# An antibody Fv against 2-oxoacid:acceptor oxidoreductase

The target was 2-oxoacid:acceptor oxidoreductase from unclassified Syntrophobacterales, possibly a single domain of it.

Target sequence: MGGNRGEILINEQFCKGCGFCVEFCPKDCLIIGNKLNTEGYQLPNFINEENCTACTICGRMCPESAIEVYKYISS

Starting Fv, numbered sequentially along each chain: VH: EVKLVESGGGLVQPGGSLTLSCATSGFTISNSFMYWVRQTPEKRLEWVAYIIGGGSYIYYSDAVKGRFTISRDNAKNTLFLQMSRLKSEDTAVYYCARFKIKEGFYWGQGTSVTVSS VL: DVVMTQTPLSLPVSLGDQASISCRSSQSLLLDGDYNVLHWYLQKPGQSPKLLIYKASNRASGVPDRFSGSGSGTDFTLKISRVEAEDLGVYFCSQMVGPASSTFGGGTKLEIK

The two are predicted to dock like this:
Amino acid sequence: MGGNRGEILINEQFCKGCGFCVEFCPKDCLIIGNKLNTEGYQLPNFINEENCTACTICGRMCPESAIEVYKYISS
Amino acid sequence: EVKLVESGGGLVQPGGSLTLSCATSGFTISNSFMYWVRQTPEKRLEWVAYIIGGGSYIYYSDAVKGRFTISRDNAKNTLFLQMSRLKSEDTAVYYCARFKIKEGFYWGQGTSVTVSS
Amino acid sequence: DVVMTQTPLSLPVSLGDQASISCRSSQSLLLDGDYNVLHWYLQKPGQSPKLLIYKASNRASGVPDRFSGSGSGTDFTLKISRVEAEDLGVYFCSQMVGPASSTFGGGTKLEIK
């Protein structure tokens, strides 16, 4: 496990289901999920978590700023 | 099979209006990144507008902002481009396209728009 | 905005020649150290553009192996090892990073001398 592993948190109340994060993730860590938020928008799911590098592309592409990216640094 | 078929092009005078349609099949238009891209007589490719998500995210190039409106009918799998206040610079072949970041654009056949007095 | 510079604008060849087309971007197209968001299209006469090469070096389905793409970051090359008549047309490169930054090279016309 390299020093670049990451994870994300999706703030469900902010997401409007645009799919930017799914489309642009270079490691395929996101899919369009089946869960709806309280406004009825289809939420993404964070999958293949071992592949995430905390590159922040999903957070930067999200027009609602609904995604927080965290970088794991462990040794 | 992904299929995109544009229609509605033609000859129009400057200042006129025109609406283009794109019939799609083989994918879900409501959750796809859909573009209009045009090719000028000089063969340059320029993006025009795109619509994504549930239709809440719409973007225009500076060349057409305020004059063109992109929309779609998800039930009919149809993308539209309403063009108004047309200029000679808008003369082009207009392509409907589906964007995939890892594969680029999937293009329709194009529909020709000529703006000439 | 990412500027795409494509050279040459016109490339006259004889059938059987090797052809080489260059595409340069003003910014790196290497997404997260993983893949280049750089695609090549061929537009044959009277047709719409069709994908040839995706992610800089991957041939699209049905594309003959005489086509190859190379390069990374800002400098990319499309090569045709032996030009055939069906290869004639206009070649475009494109980058597709982000919704507002999709842009195209100016095109290269591959034509018979």
């Amino acid at each position: 496990m390299g020093g670049n592993r990451g994870e994300i948190l999706i703030n469900e109340q902010f997401c409007k289901g645009c799919g930017f994060c799914v489309e642009f993730c270079p490691k395929d860590c996101l899919i369009i999920g089946n869960k709806l938020n309280t406004e009825g928008y289809q939420l993404p799911n964070f999958i293949n978590e071992e592949n995430c590098t905390a590159c922040t592309i999903c957070g930067r592409m999200c027009p609602e700023s609904a995604i927080e990216v965290y970088k794991y640094i462990s040794s | 099979e992904v299929k995109l078929v544009e229609s509605g092009g033609g000859l129009v005078q400057p200042g006129g209006s025109l609406t283009l349609s794109c019939a799609t099949s083989g994918f879900t238009i409501s959750n796809s990144f859909m573009y209009w891209v045009r090719q000028t007589p000089e063969k340059r490719l320029e993006w025009v507008a795109y619509i994504i998500g549930g239709g809440s995210y719409i973007y225009y190039s500076d060349a057409v902002k305020g004059r063109f409106t992109i929309s779609r009918d998800n039930a009919k799998n149809t993308l539209f481009l309403q063009m108004s206040r047309l200029k000679s610079e808008d003369t082009a072949v207009y392509y409907c396209a589906r964007f995939k970041i890892k594969e680029g654009f999937y293009w329709g056949q194009g529909t020709s728009v000529t703006v000439s007095s | 905005d990412v500027v795409m510079t494509q050279t040459p604008l016109s490339l006259p060849v004889s059938l059987g020649d090797q052809a080489s087309i260059s595409c340069r971007s003003s910014q790196s197209l290497l997404l997260d150290g993983d893949y280049n968001v750089l695609h090549w299209y061929l537009q044959k006469p009277g047709q719409s553009p069709k994908l040839l090469i995706y992610k800089a070096s991957n041939r699209a389905s049905g594309v003959p192996d005489r086509f190859s793409g190379s390069g990374s970051g800002t400098d990319f090359t499309l090569k045709i090892s032996r030009v055939e008549a069906e290869d004639l047309g206009v070649y475009f490169c494109s980058q597709m990073v982000g919704p507002a930054s999709s842009t195209f090279g100016g095109g290269t016309k591959l034509e018979i001398k």

All structures here are predictions, and every shift in binding was computed from them rather than measured.

## The aromatic residues and CDR-H3

The first candidate, VH F33Q + VH G53L + VH Y57G + VL Y35L, was predicted to weaken binding. VH F33 had rested against target G19, F20 and E23, and VL Y35 against target P26. VH Y57 had covered target K16, C18, P63 and E64, hydrogen bonding to E64. The candidate could not be placed reliably, perhaps because so much aromatic surface went at once.

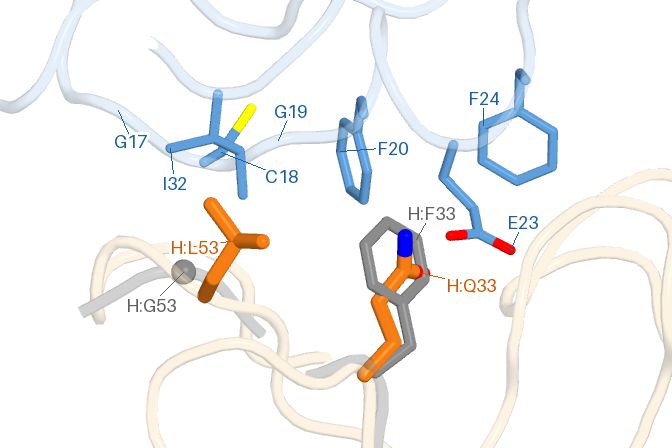
VH F33Q + VH G53L, overlaid on the earlier pose near target G19, F20 and E23, with old side chains gray, new ones orange and target residues blue. Here and below, any dashes link polar atoms that lie close in one sampled model; the description keeps to bonds found in a majority of the models.

With VH Y57T + VH Y59W + VH K100R + VL D32L, predicted binding was weaker. Besides shortening VH Y57, this altered VH K100, which had formed a salt bridge with target E23, and VL D32, which had met target C55 and I57. No dependable pose emerged to show which change mattered.

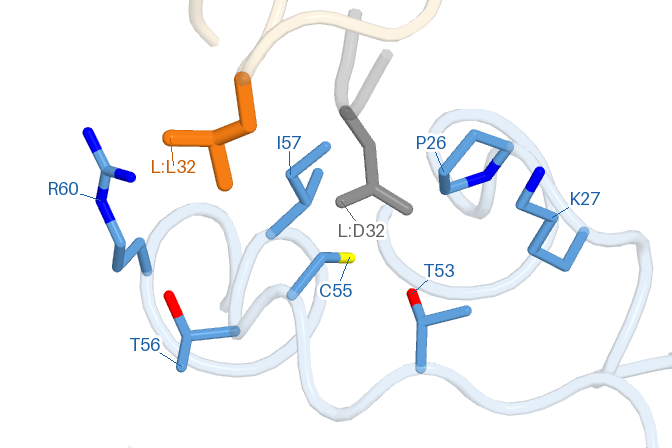
VL D32L near target C55, I57 and R60.

VH F33N + VH Y57V + VH F99H + VL Y35Q was also predicted to weaken binding, and its placement was uncertain. The same rings were replaced as in the first candidate, along with VH F99, which had leaned on target F24. Smaller or more polar residues would plausibly cover these surfaces less well.

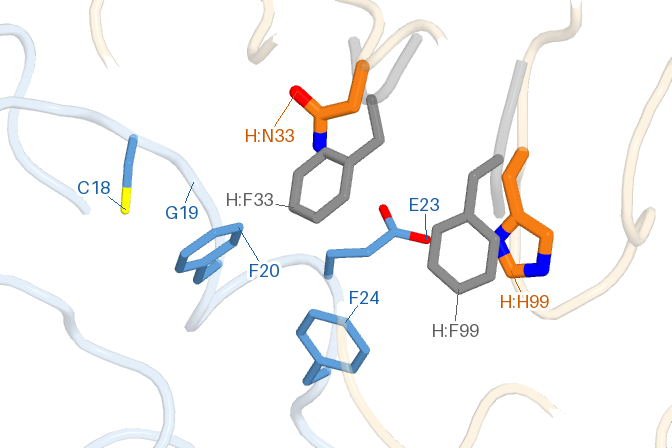
VH F33N + VH F99H, overlaid on the earlier pose beside target F20, E23 and F24.

VH I101L left predicted binding about the same. Leucine kept the backbone hydrogen bond to target E23 and the contact with target E23 and F24, so side-chain branching seemed to matter little. The starting Fv remained the best design so far.

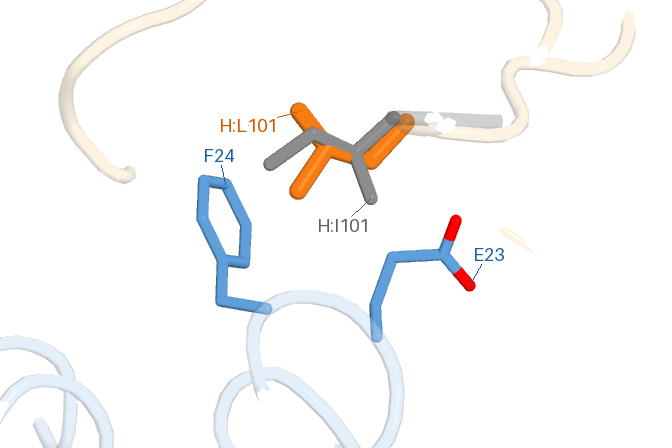
VH I101L beside target E23 and F24.

## CDR-L1 and CDR-H2

For VH I52A + VL D34Y + VL V97I, predicted binding was stronger. VL D34 had touched target P26 and formed a salt bridge with K27. Tyrosine gave up the charge pairing but spread across target P26, K27, C55 and I57 and hydrogen bonded to T53. VL I97 just reached target F24 and M61.

On the VH side, A52 kept contact with target F20 and added C18. VH Y50 now met target F20, VH S56 met target Y41, and VH G54 made a backbone hydrogen bond with target G17. The smaller alanine may have let the loop settle closer, though no change was tested alone. All three were carried forward.

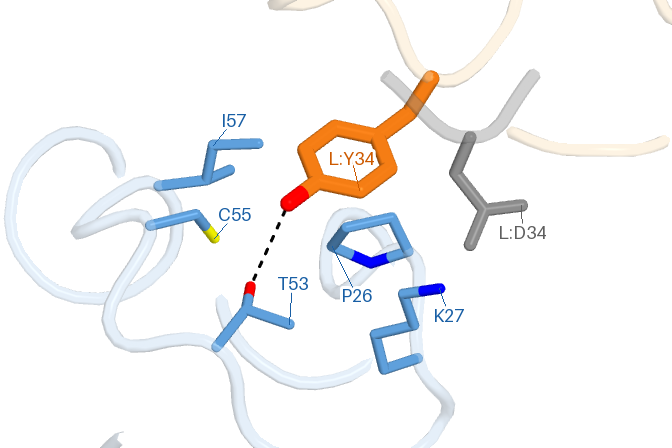
VL D34Y among target P26, K27, T53, C55 and I57.

VH Y50M + VH G55Q + VH I101L + VL D32G was predicted to strengthen binding and became the best design so far. VH M50 stayed on target F20, VH Q55 brushed target Y41 as VH S56 eased off it, and VH L101 preserved the isoleucine's contacts. VL D32 had by now paired with target R60, a salt bridge that glycine gave up. Next door, VL L31 gained target F24 and M61, while VH N31 met target I32. Better hydrophobic contact may have outweighed the lost charge pair. Since VH I101L had been neutral earlier, the gain probably came from among the other changes.

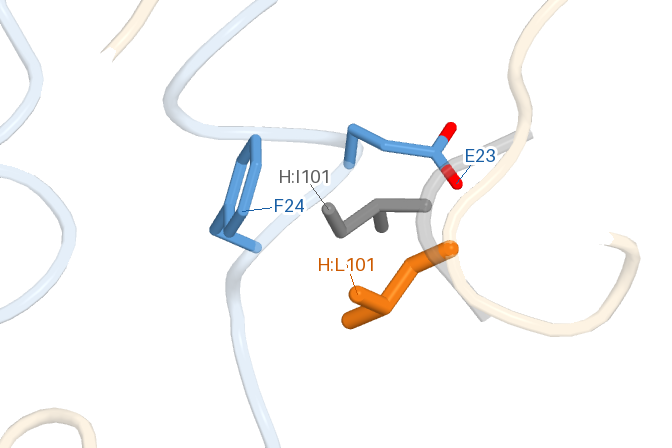
VH I101L against target E23 and F24.

Predicted binding was much weaker with VH A52E + VH S56K + VH Y59P + VH L101R, and the model found no trustworthy pose. Charges had replaced VH A52, beside target F20, and VH L101, beside target F24, where they might be poorly solvated. Proline could also have distorted the CDR-H2 strand.

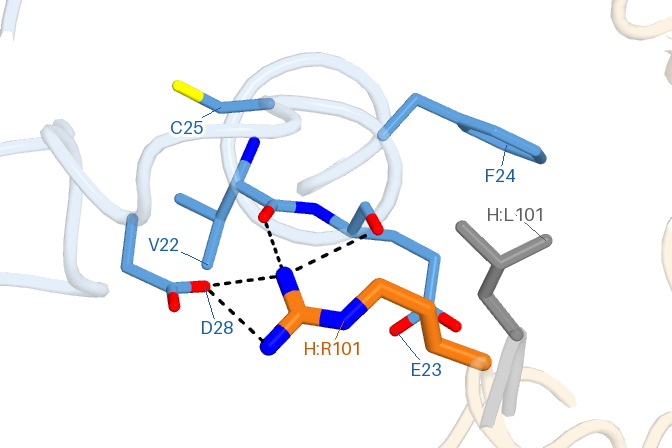
VH L101R near target E23, F24 and D28.

VH G54D + VL G32Y + VL Y34R was predicted to weaken binding greatly. It removed the glycine bonded to target G17, added bulk near target I57 and R60, and swapped the tyrosine covering target P26, C55 and I57 for a positive charge. Without a reliable pose, each remained only a possible cause.

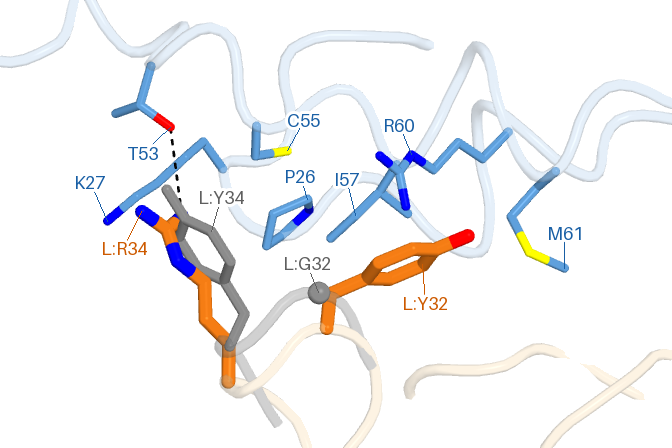
VL Y34R + VL G32Y near target P26, K27, I57 and R60.

VH G53Q + VH L101Y + VL Y34P gave weaker predicted binding. VH Q53 retained the glycine's backbone hydrogen bond with target C18 and added contact with G19, while VH Y101 kept the leucine's contacts. VL P34, however, made no lasting contact. VH G54 also lost its bond to target G17, VH N31 left target I32, and VL L31 left target F24. Losing the VL tyrosine was a likely contributor.

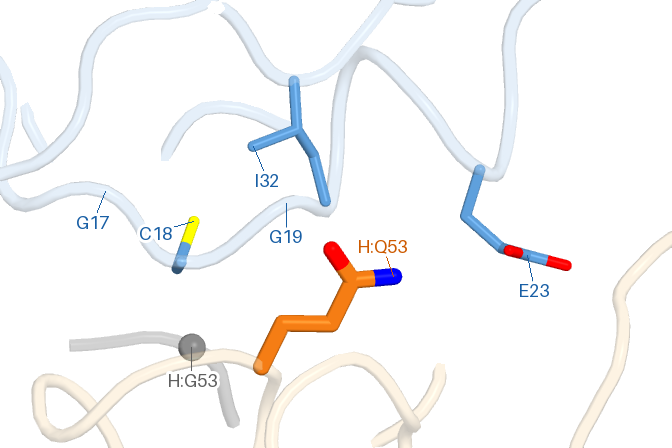
VH G53Q beside target G17, C18 and G19.

With VH F33Y + VH G53H + VH L101R + VL Y34L, predicted binding was far weaker and the pose unresolved. Added bulk at VH 33 and 53 might have crowded the target's C18 to F20 stretch. Arginine again replaced the leucine on target F24, and VL L34 lacked the hydroxyl needed to bond with target T53.

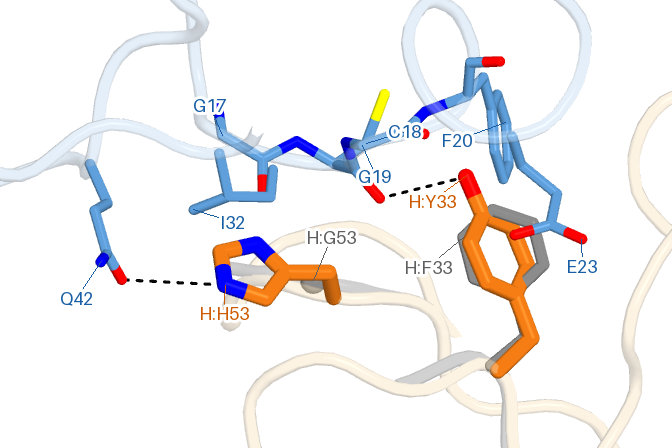
VH F33Y + VH G53H near target C18, G19, F20 and E23.

VH S56R + VH K102F + VL L31F was predicted to weaken binding sharply. The two VH residues had only grazed the target, whereas VL L31 had nestled among target F24, I57 and M61. A rigid ring may not have fitted there, but no convincing pose was available to check.

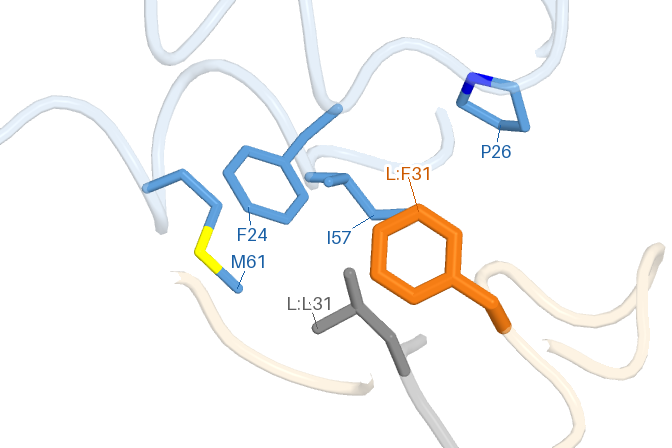
VL L31F near target F24, I57 and M61.

## Around the rim of the interface

VH N31L made little difference to predicted binding and was not kept. Leucine touched target I32 just as asparagine had. The salt bridge between VH K100 and target E23 disappeared, suggesting that it was not essential.

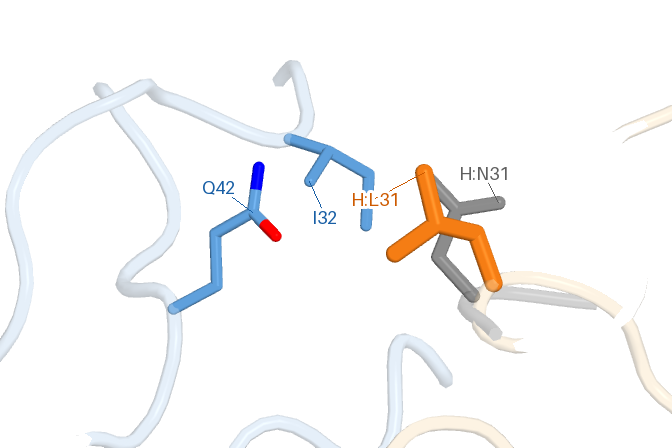
VH N31L near target I32 and Q42.

VH G54K + VH Q55I + VL Y34R + VL V37G was predicted to weaken binding. VH K54 traded the backbone bond with target G17 for a hydrogen bond to Q42, VH I55 settled on target Y41, and VH F33 gained target F24. VL R34 lost the tyrosine's contacts and brought a positive charge close to target K27, probably an unfavorable exchange. Both VL G37 and VL L31 fell away from target F24, and the VH N31 and K100 contacts were lost too.

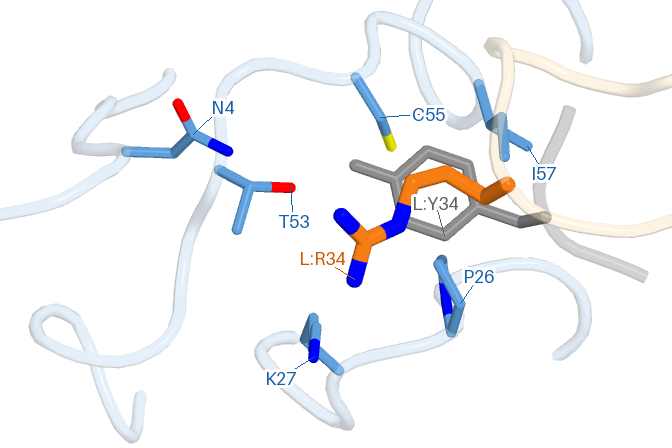
VL Y34R near target P26, K27, T53 and I57.

Predicted binding was essentially unchanged by VH Y59E + VL Y35F + VL I97Y, so none was adopted. VH E59 lost the tyrosine's faint contacts, and VL Y97 only skimmed target M61, as isoleucine had. VL F35 stayed on target P26 but could not hydrogen bond to the F24 backbone. VH Y57 shifted toward target F20, giving up K16, C18 and its bond to E64. New contacts of VH S56 with target K16 and VL P99 with target M61 may have compensated.

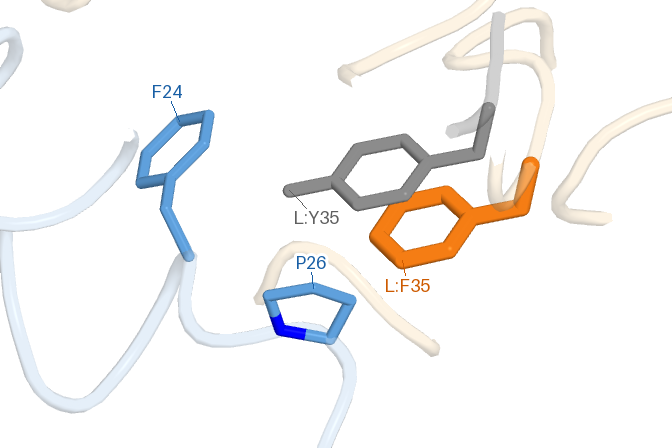
VL Y35F beside target F24 and P26.

VH K102R had no clear effect on predicted binding and was set aside. Lysine had only grazed target E23 and D28, and arginine grazed E23 alone, consistent with a peripheral position.

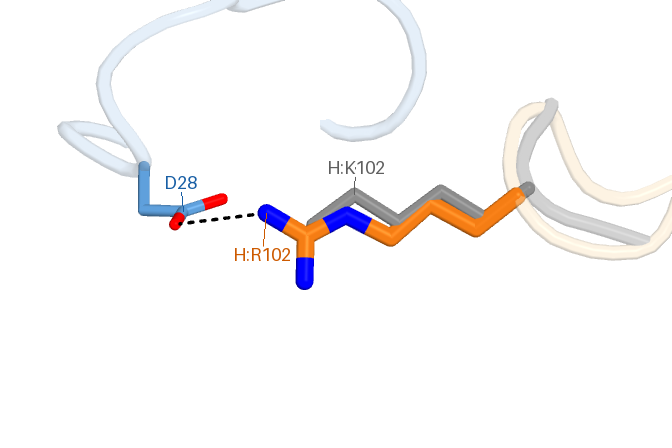
VH K102R near target D28.

VH Y59M was predicted to strengthen binding greatly. Tyrosine had lightly touched target F20 and P63, and methionine merely brushed P63, so its own contacts did not explain the gain. Elsewhere, VH Q55 closed onto target Y41 and hydrogen bonded to the Q42 backbone, and VH F99 engaged target F24. The contacts of VH N31 with target I32, VH A52 with F20 and VH G53 with C18 were lost. The slimmer, flexible side chain may have let VH reseat, although tryptophan, proline and glutamate here had brought no gain in their combinations.

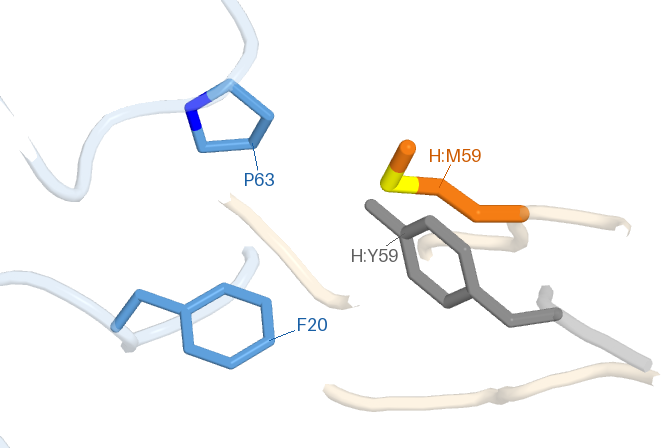
VH Y59M near target F20 and P63.

## The whole interface

That candidate was the best overall, with a confidently modelled interface and far stronger predicted binding than the start. It carried VH Y50M + I52A + G55Q + Y59M + I101L and VL D32G + D34Y + V97I.

Final sequence: VH: EVKLVESGGGLVQPGGSLTLSCATSGFTISNSFMYWVRQTPEKRLEWVAMIAGGQSYIMYSDAVKGRFTISRDNAKNTLFLQMSRLKSEDTAVYYCARFKLKEGFYWGQGTSVTVSS VL: DVVMTQTPLSLPVSLGDQASISCRSSQSLLLGGYYNVLHWYLQKPGQSPKLLIYKASNRASGVPDRFSGSGSGTDFTLKISRVEAEDLGVYFCSQMIGPASSTFGGGTKLEIK

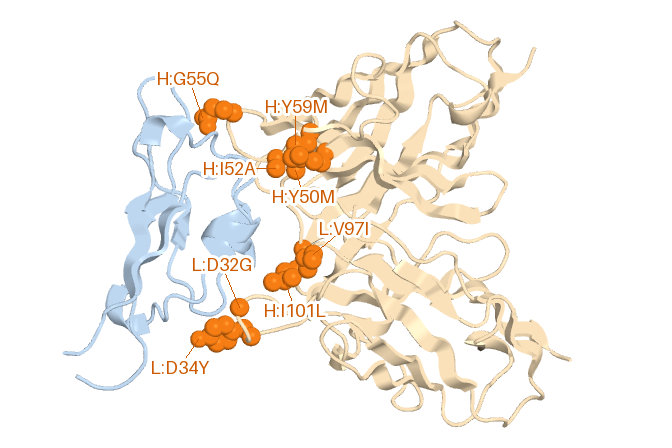
The final complex, with the target pale blue, the binder pale orange and side chains that differ from the start shown as orange spheres.

The predictions favor hydrophobic cover for target F20 and F24. VH F33, VH M50 and VL A100 supplied it at F20, and VH F99, VH L101 and VL L31, Y35 and V37 at F24. VL I97 added a backbone hydrogen bond to target R60, and VL P99 met target M61 and P63.

Around that center, they favor side chains that both cover surface and hydrogen bond: tyrosine at VL 34 for the target's P26, T53 and I57 patch, tyrosine at VH 57 for P63 and E64, and glutamine at VH 55 for Y41 and Q42. Methionine at VH 59 gave the only gain traceable to a single change. Salt bridges to target E23, K27 and R60 appeared dispensable.

The predictions argue against removing the rings at VH 33, VH 57 or VL 34, putting arginine at VL 34 or VH 101, and enlarging VH 52 to 54 or VL 31. Those warnings all came from combined changes, so they are less certain for any one position.